Interviewer: The target is a histidine phosphatase family protein from Pseudomonadota.

Target sequence: MSHIITRWWWIRHAPVTVANGRLYGQRNLPADISDKKIFSHLAEIIPKPSIWITTPLQRTTQTANAIANAAGINPEYKIESAFIEQNFGDWQGMTWEELRKSKNNGFHRFWVAPANESAPSGESFIDVMKRVNPAIDKLTKTYKGKNIISVAHGGSIRAAIAHALKLSPENALGIMIENCSLSIIDHIKGPSKGEEWRINTINSYPHFNTQEKLP

Starting minibinder: MTEEEYVAKALELVKDNADSVEYADAEIEGDTAYVSVEYKHGGREYIAFFAMDEDGDAQRSNIIRK

Co-folded model of the target and the binder:
Amino acid sequence: MSHIITRWWWIRHAPVTVANGRLYGQRNLPADISDKKIFSHLAEIIPKPSIWITTPLQRTTQTANAIANAAGINPEYKIESAFIEQNFGDWQGMTWEELRKSKNNGFHRFWVAPANESAPSGESFIDVMKRVNPAIDKLTKTYKGKNIISVAHGGSIRAAIAHALKLSPENALGIMIENCSLSIIDHIKGPSKGEEWRINTINSYPHFNTQEKLP
Amino acid sequence: MTEEEYVAKALELVKDNADSVEYADAEIEGDTAYVSVEYKHGGREYIAFFAMDEDGDAQRSNIIRK
């Protein structure tokens, strides 16, 4: 019996340009799908056929639609609630200025990536990992041997990478995941009890303007 | 170091990538200074976060697109 490879294609949704300087987290804001070149690029490289997964937030489905339309296909999407973005609780909807001026909420510490910190009434990154990791294992078993395209969020994609590599939560938060980036992660099941995760790609996206500096 | 000195250190770290700096602030908690710098780059808005030691050396950092 040969090895069985289940390939995950993680895509972070397209940018949200209507947040008006406000932290959005789980707010259901639409994606900006105006950059057609990036969706044409993704459409050329994604596998067909595939299992398509989005989250409950419209920006993931809108991004999936933009890619699928560029590919000339119309897949059904499985909505996976466990992959929803980190809940930023009471901070959602606040401007970054309002957040900075709030003195007793741990704003600076939180964003320097203590994985156990949470916004009031929100989630920590460790909480995100607790819901993402079992869902990955369940879906990997359900769709064994297939390609899985998952359009999700920065937090959930970092959690997926950390799951594959057994990264500490703090180290996972150091991984940059850009909007519309592609990360490819394989689950490899051997003929007996052996299985492993292998990273193929992290945070790949095209740079159409070669003079643009990294941020 | 003072908060102003910590901010100056953080501004040096972003200056080559920042088209403009919109805001910066520091908060000292014990022997760690936490600094944020809001800046524009390539028509986009970012916030850089730093945890700095007593000498102003960044020990951890993160960059968020607004």

Designer: All structures and binding effects here are a prediction model's presumably reasonable guesses, not measurements.

Interviewer: What happens with binder replacements V35->Y in strand 2 and N62->Y in strand 4?

Designer: Predicted binding is reduced. N62 hydrogen-bonds to the backbone of target W111, while V35 only grazes target H108. The variant cannot be placed reliably, so losing that bond is only a possible cause. The starting design remains the parent sequence.

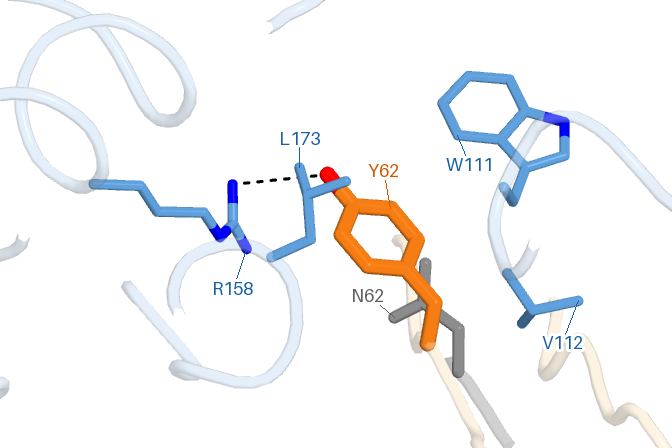
N62->Y near target W111, V112, R158 and L173, with the old side chain gray, the new one orange and target residues blue. Only one of the repeated predictions is pictured each time, with dashes for its possible hydrogen bonds; the description keeps to bonds found in a majority of the models.

Interviewer: And S36->M in strand 2 with S61->A in strand 4?

Designer: Predicted binding is essentially unchanged, so neither is kept. Methionine trades serine's hydrogen bond to target H108 for packing against R100 and H108, while position 61 contributes little contact either way. Gains at target W96 may offset losses at L214 and P215.

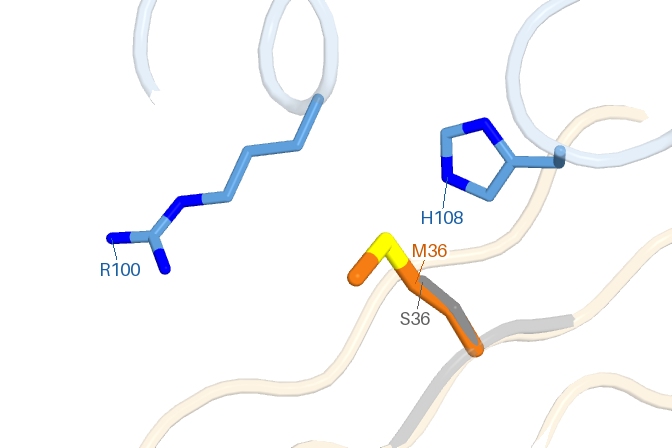
S36->M near target R100 and H108, with the old binder overlaid on the new pose.

Interviewer: What about Y23->A and D25->E, both in strand 1?

Designer: Predicted affinity holds about level, and the parent sequence stays. Alanine still touches target R100, and the longer glutamate reaches it to form a salt bridge. Some packing on target L214 and P215 disappears, perhaps cancelling the gain.

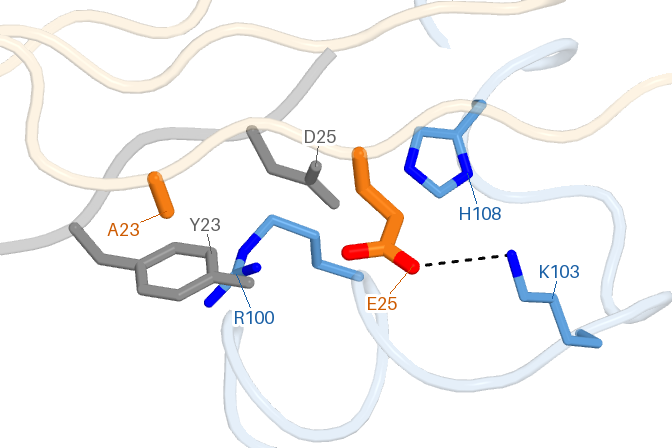
D25->E and Y23->A beside target R100, K103 and H108.

Interviewer: This round combines D16->E in the helix, E38->L in strand 2 and N62->T.

Designer: That is predicted to impair binding. Leucine cannot keep E38's salt bridge to target R100, and threonine loses N62's bond to the target W111 backbone. Position 16 has little contact to lose. The two polar losses are plausible causes, even though binder D25 picks up a bridge to R100.

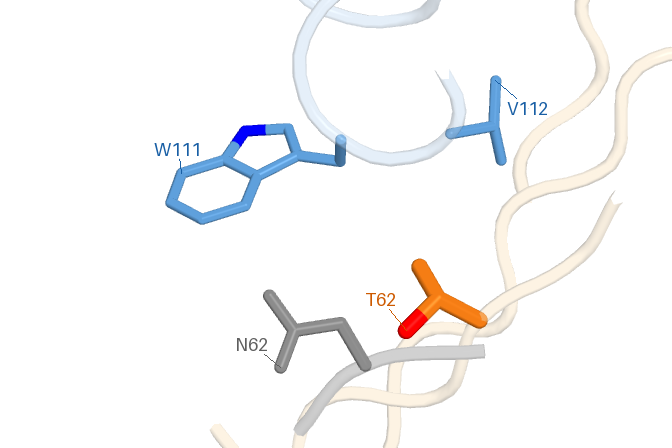
N62->T beside target W111 and V112.

Interviewer: How does V35->A fare with F49->V in strand 3?

Designer: Predicted affinity falls. F49 lies against target F107 and W111, whereas the smaller valine meets H108 and V112 instead. Position 35 remains marginal to the interface, so lost aromatic packing seems the likelier explanation.

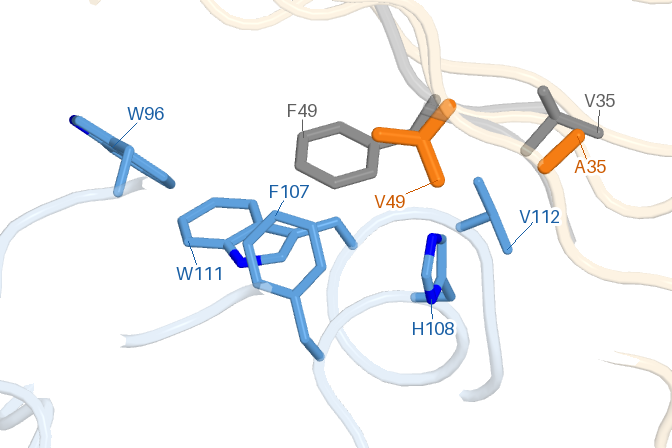
F49->V and V35->A with target W96, F107, H108, W111 and V112.

Interviewer: What follows from E27->Q in strand 1 together with S36->M?

Designer: Predicted binding is improved, and this becomes the parent sequence. E27 hardly reaches the target, but in a shifted pose Q27 hydrogen-bonds to the backbone of target R100 and S102 and rests against H108. An amide can donate hydrogen bonds that a carboxylate cannot. M36 packs against target R100 and H108, while binder D25 and E38 gain hydrogen bonds to H108 and W96, respectively. Since M36 brings no gain alongside A61, Q27 or the pairing probably matters.

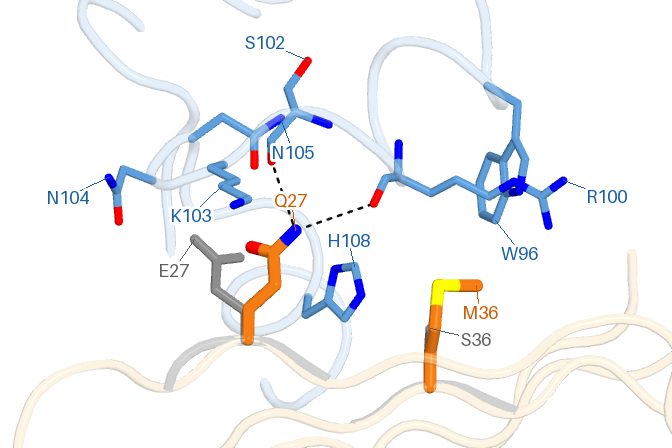
E27->Q and S36->M near target R100, S102 and H108, with the old binder overlaid on the new pose.

Interviewer: On that parent sequence, what do Y23->F and F49->W do?

Designer: They are predicted to destabilize the complex greatly. F23 still meets target R100, and W49 retains the phenylalanine's partners while adding target F107. However, the pose shifts, and hydrogen bonds to target S102 and W96 vanish. The larger ring may displace the sheet, though the contacts hardly explain so large a drop.

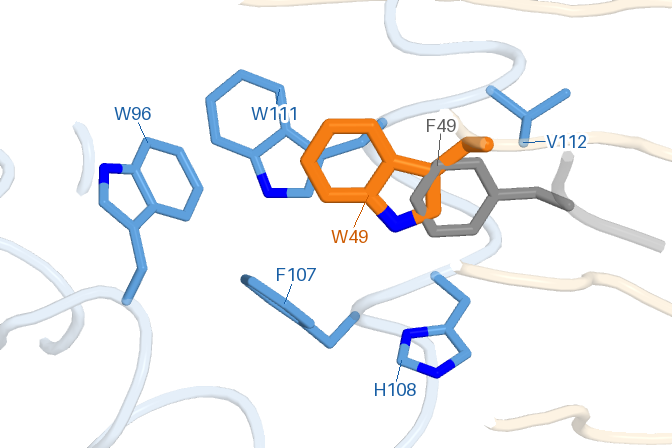
F49->W among target W96, F107, H108, W111 and V112.

Interviewer: Consider D25->W and Q27->N, plus R44->K in strand 3.

Designer: Predicted affinity falls sharply. Tryptophan replaces D25's hydrogen bond to target H108 with packing. The shorter N27 bonds to H108 instead of the target backbone, and the pose moves. Neither residue at 44 has a lasting contact. The rearrangement along strand 1 may be responsible, but no replacement is isolated.

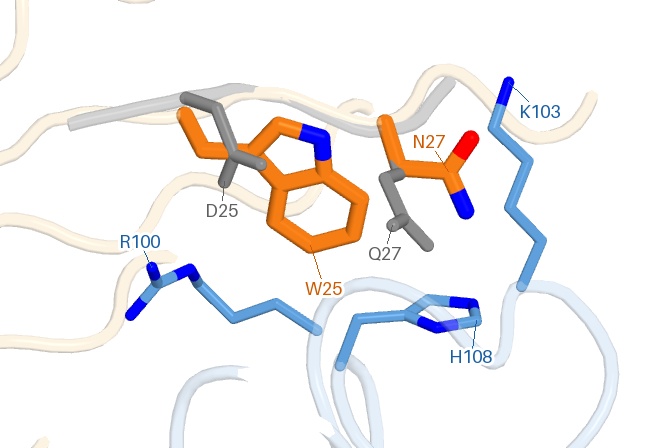
Q27->N and D25->W near target R100, K103 and H108, with the old binder overlaid on the new pose.

Interviewer: And E29->D in strand 1 with R65->M in strand 4?

Designer: Predicted binding is reduced. Aspartate keeps the charge but seems too short to maintain E29's salt bridge with target R109. Methionine also gives up R65's packing on target L214, so either loss could contribute.

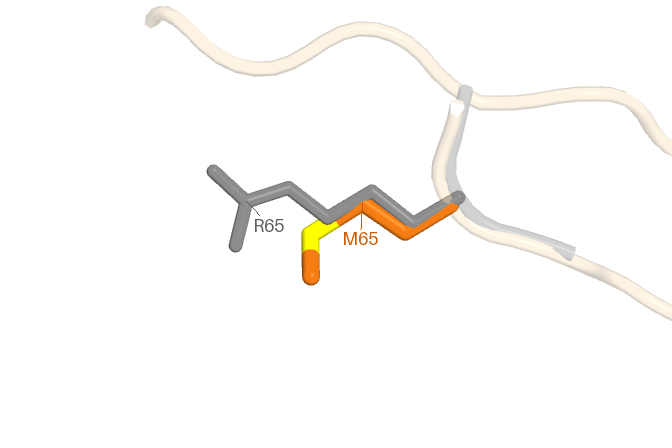
R65->M, with the old binder overlaid on the new pose.

Interviewer: What about F49->I with R60->V in strand 4?

Designer: The pair is predicted to impair binding severely. F49 contacts target W96, H108, W111 and V112, of which isoleucine keeps only W111. Valine loses R60's contact with target V112, and the binder sits differently. These short, branched side chains probably cover the surface poorly.

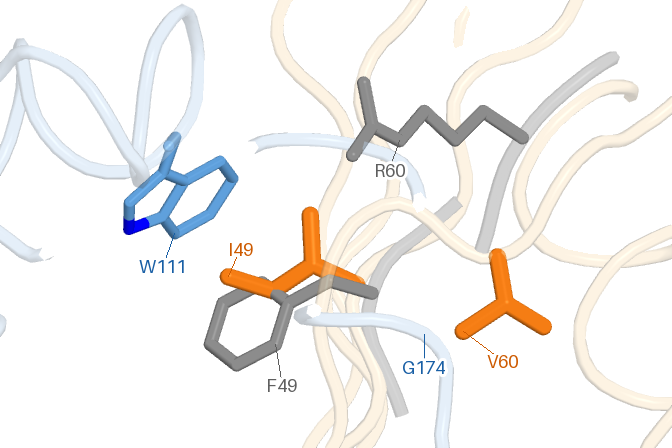
F49->I and R60->V near target W111 and G174, with the old binder overlaid on the new pose.

Interviewer: This round brings D25->F, S61->A and, in strand 4, I64->L.

Designer: Predicted binding is greatly reduced. In the parent sequence, D25 hydrogen-bonds to target H108 and I64 lies against W111. Phenylalanine cannot make that bond, but without a trustworthy pose the cause stays open.

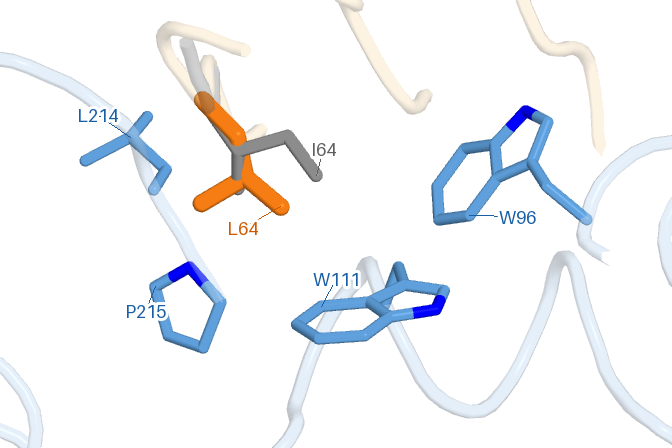
I64->L overlaid on the earlier pose, near target W96, W111, L214 and P215.

Interviewer: How about V35->E and R60->L?

Designer: Predicted affinity drops steeply. V35 scarcely meets target H108, while R60 rests on V112. No dependable arrangement emerges for the variant, so contacts cannot separate the new charge at 35 from the loss of arginine.

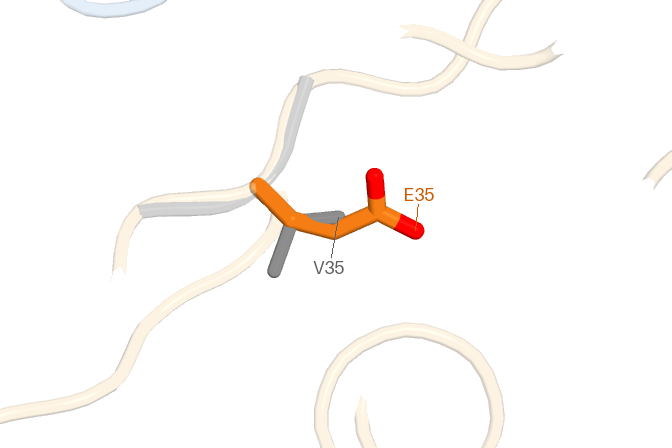
V35->E, with the variant overlaid on the earlier pose.

Interviewer: And R60->V paired with N62->F?

Designer: The complex is predicted to be much less stable. Both positions let go of the target, losing their packing on V112 and the hydrogen bond to the W111 backbone. Hydrophobic character alone apparently cannot substitute for reach and a well-placed amide.

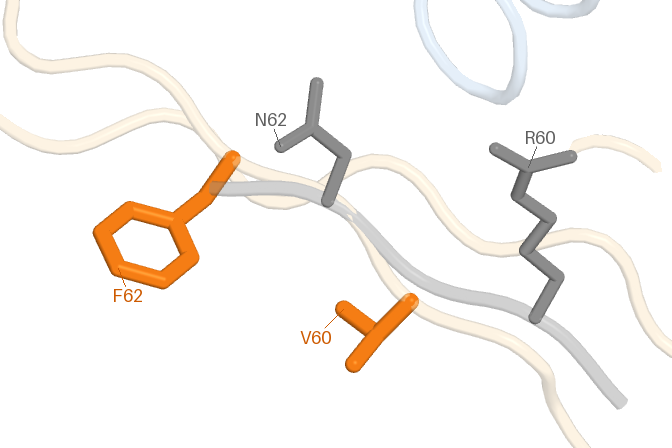
N62->F and R60->V, with the old binder overlaid on the new pose.

Interviewer: What do R44->Y and I47->D do in strand 3?

Designer: They leave predicted binding about the same, and neither is carried forward. Tyrosine adds packing along target K213, L214 and P215 and a bond to the L214 backbone. D47 still touches target W96, but a charge may suit that ring less well, and binder E38 loses its bond there. The effects may cancel.

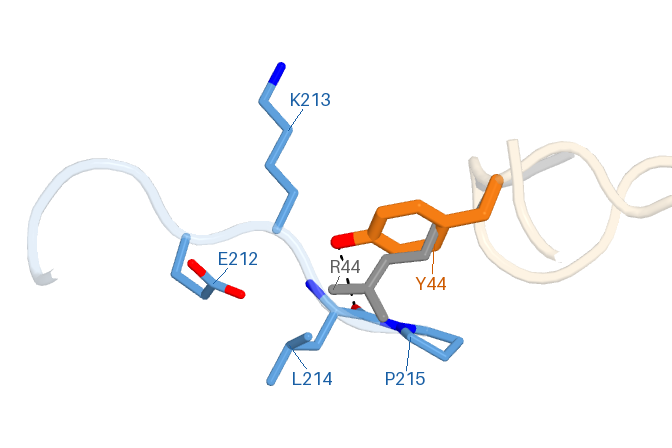
R44->Y beside target E212, K213, L214 and P215.

Interviewer: What comes of D25->Y with R60->Y?

Designer: Predicted affinity barely moves, so the parent sequence stands. Y25 packs against target H108 instead of hydrogen-bonding, and Y60 meets target A113 and E170 instead of V112 as the pose shifts. Neither D25 nor R60 therefore seems indispensable, at least when both become tyrosine.

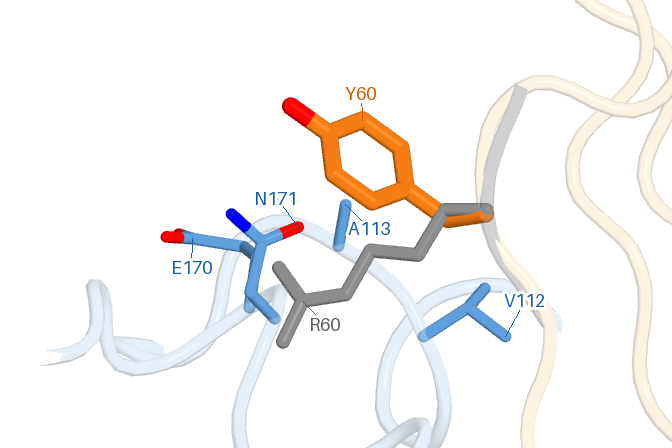
R60->Y near target V112, A113, E170 and N171, with the old binder overlaid on the new pose.

Interviewer: Take Q27->N, V35->H and M36->L together.

Designer: They are predicted to stabilize the complex, giving a new parent sequence. N27 exchanges the backbone bonds for a hydrogen bond to target K103, L36 adds target F107 to its packing, and H35 only brushes H108. In the shifted pose, binder Y23 bonds to target R100, and D16 gains a backbone hydrogen bond with target K213. N27 also appears in a much poorer variant, so its value may depend on its neighbours.

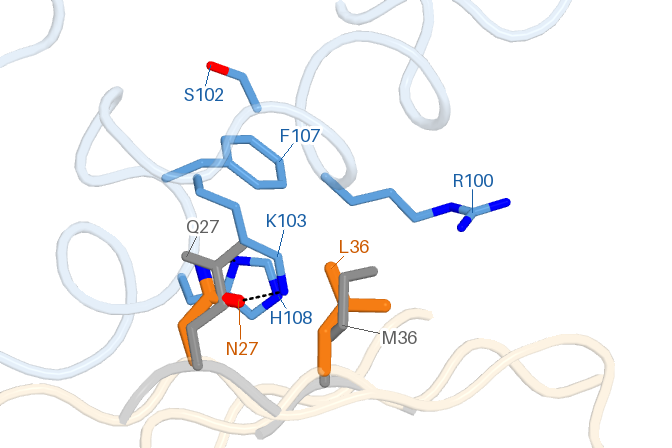
Q27->N and M36->L near target R100, K103, F107 and H108, with the old binder overlaid on the new pose.

Interviewer: And L36->M with H41->Q, both in strand 2?

Designer: Predicted affinity rises, and both are kept. M36 packs against target W96 and R100, leaving F107 and H108. Q41 preserves histidine's bond to the target K213 backbone and its packing from K213 to P215, while binder R65 gains contact with target N179. These exchanges do not clearly explain the improvement.

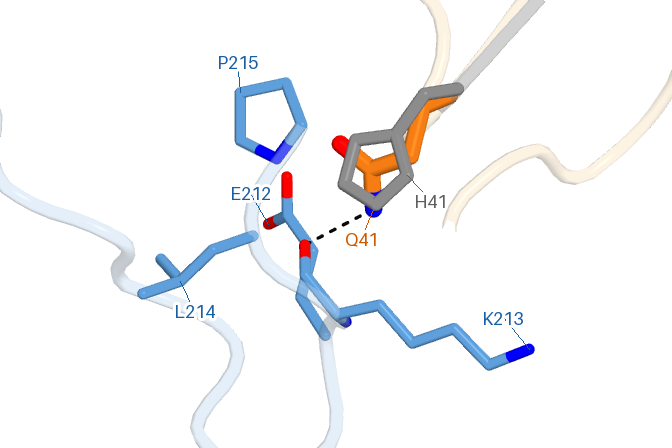
H41->Q beside target E212, K213, L214 and P215.

Interviewer: Which design is best overall?

Designer: That one, carrying E27->N, V35->H, S36->M and H41->Q. Its predicted binding is greatly improved over the start, and its interface is modelled with confidence.

Final sequence: MTEEEYVAKALELVKDNADSVEYADANIEGDTAYHMVEYKQGGREYIAFFAMDEDGDAQRSNIIRK

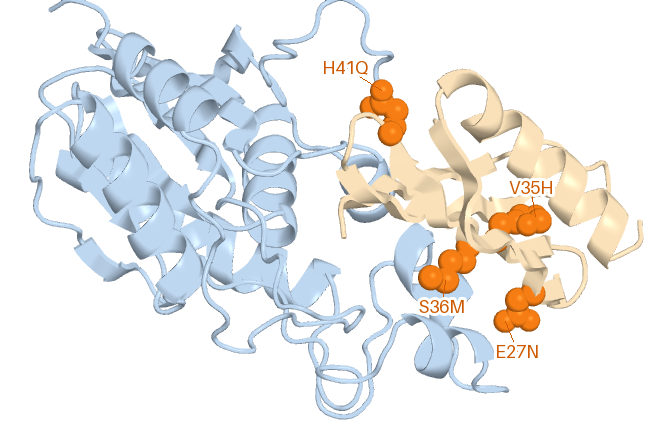
The final complex, with the target pale blue, the binder pale orange and side chains that differ from the start as orange spheres.

Interviewer: What does this target want from a binder?

Designer: The predictions favor a sheet with a hydrophobic centre, where binder M36, I47, F49 and I64 cover target W96, F107 and W111. Phenylalanine seems the best fit at 49, as variants with valine, isoleucine or tryptophan all fare worse.

Around that centre, they favor polar side chains of suitable reach. Binder E29 and E38 form salt bridges with target R109 and R100, while binder R44 and R65 pair with target E212 and E178. Binder Y23 bonds to target R100, and D25, Y34 and an amide at 27 meet target H108. Binder N62 bonds to target R158 and the W111 backbone, with the long R60 lying against V112 and E170. Binder Q41 and Y46 hold the target's tail.

The predictions argue against shortening E29, putting valine or leucine at 60, or giving up the amide at 62. Every round changes several residues, so these preferences for single positions remain inferences.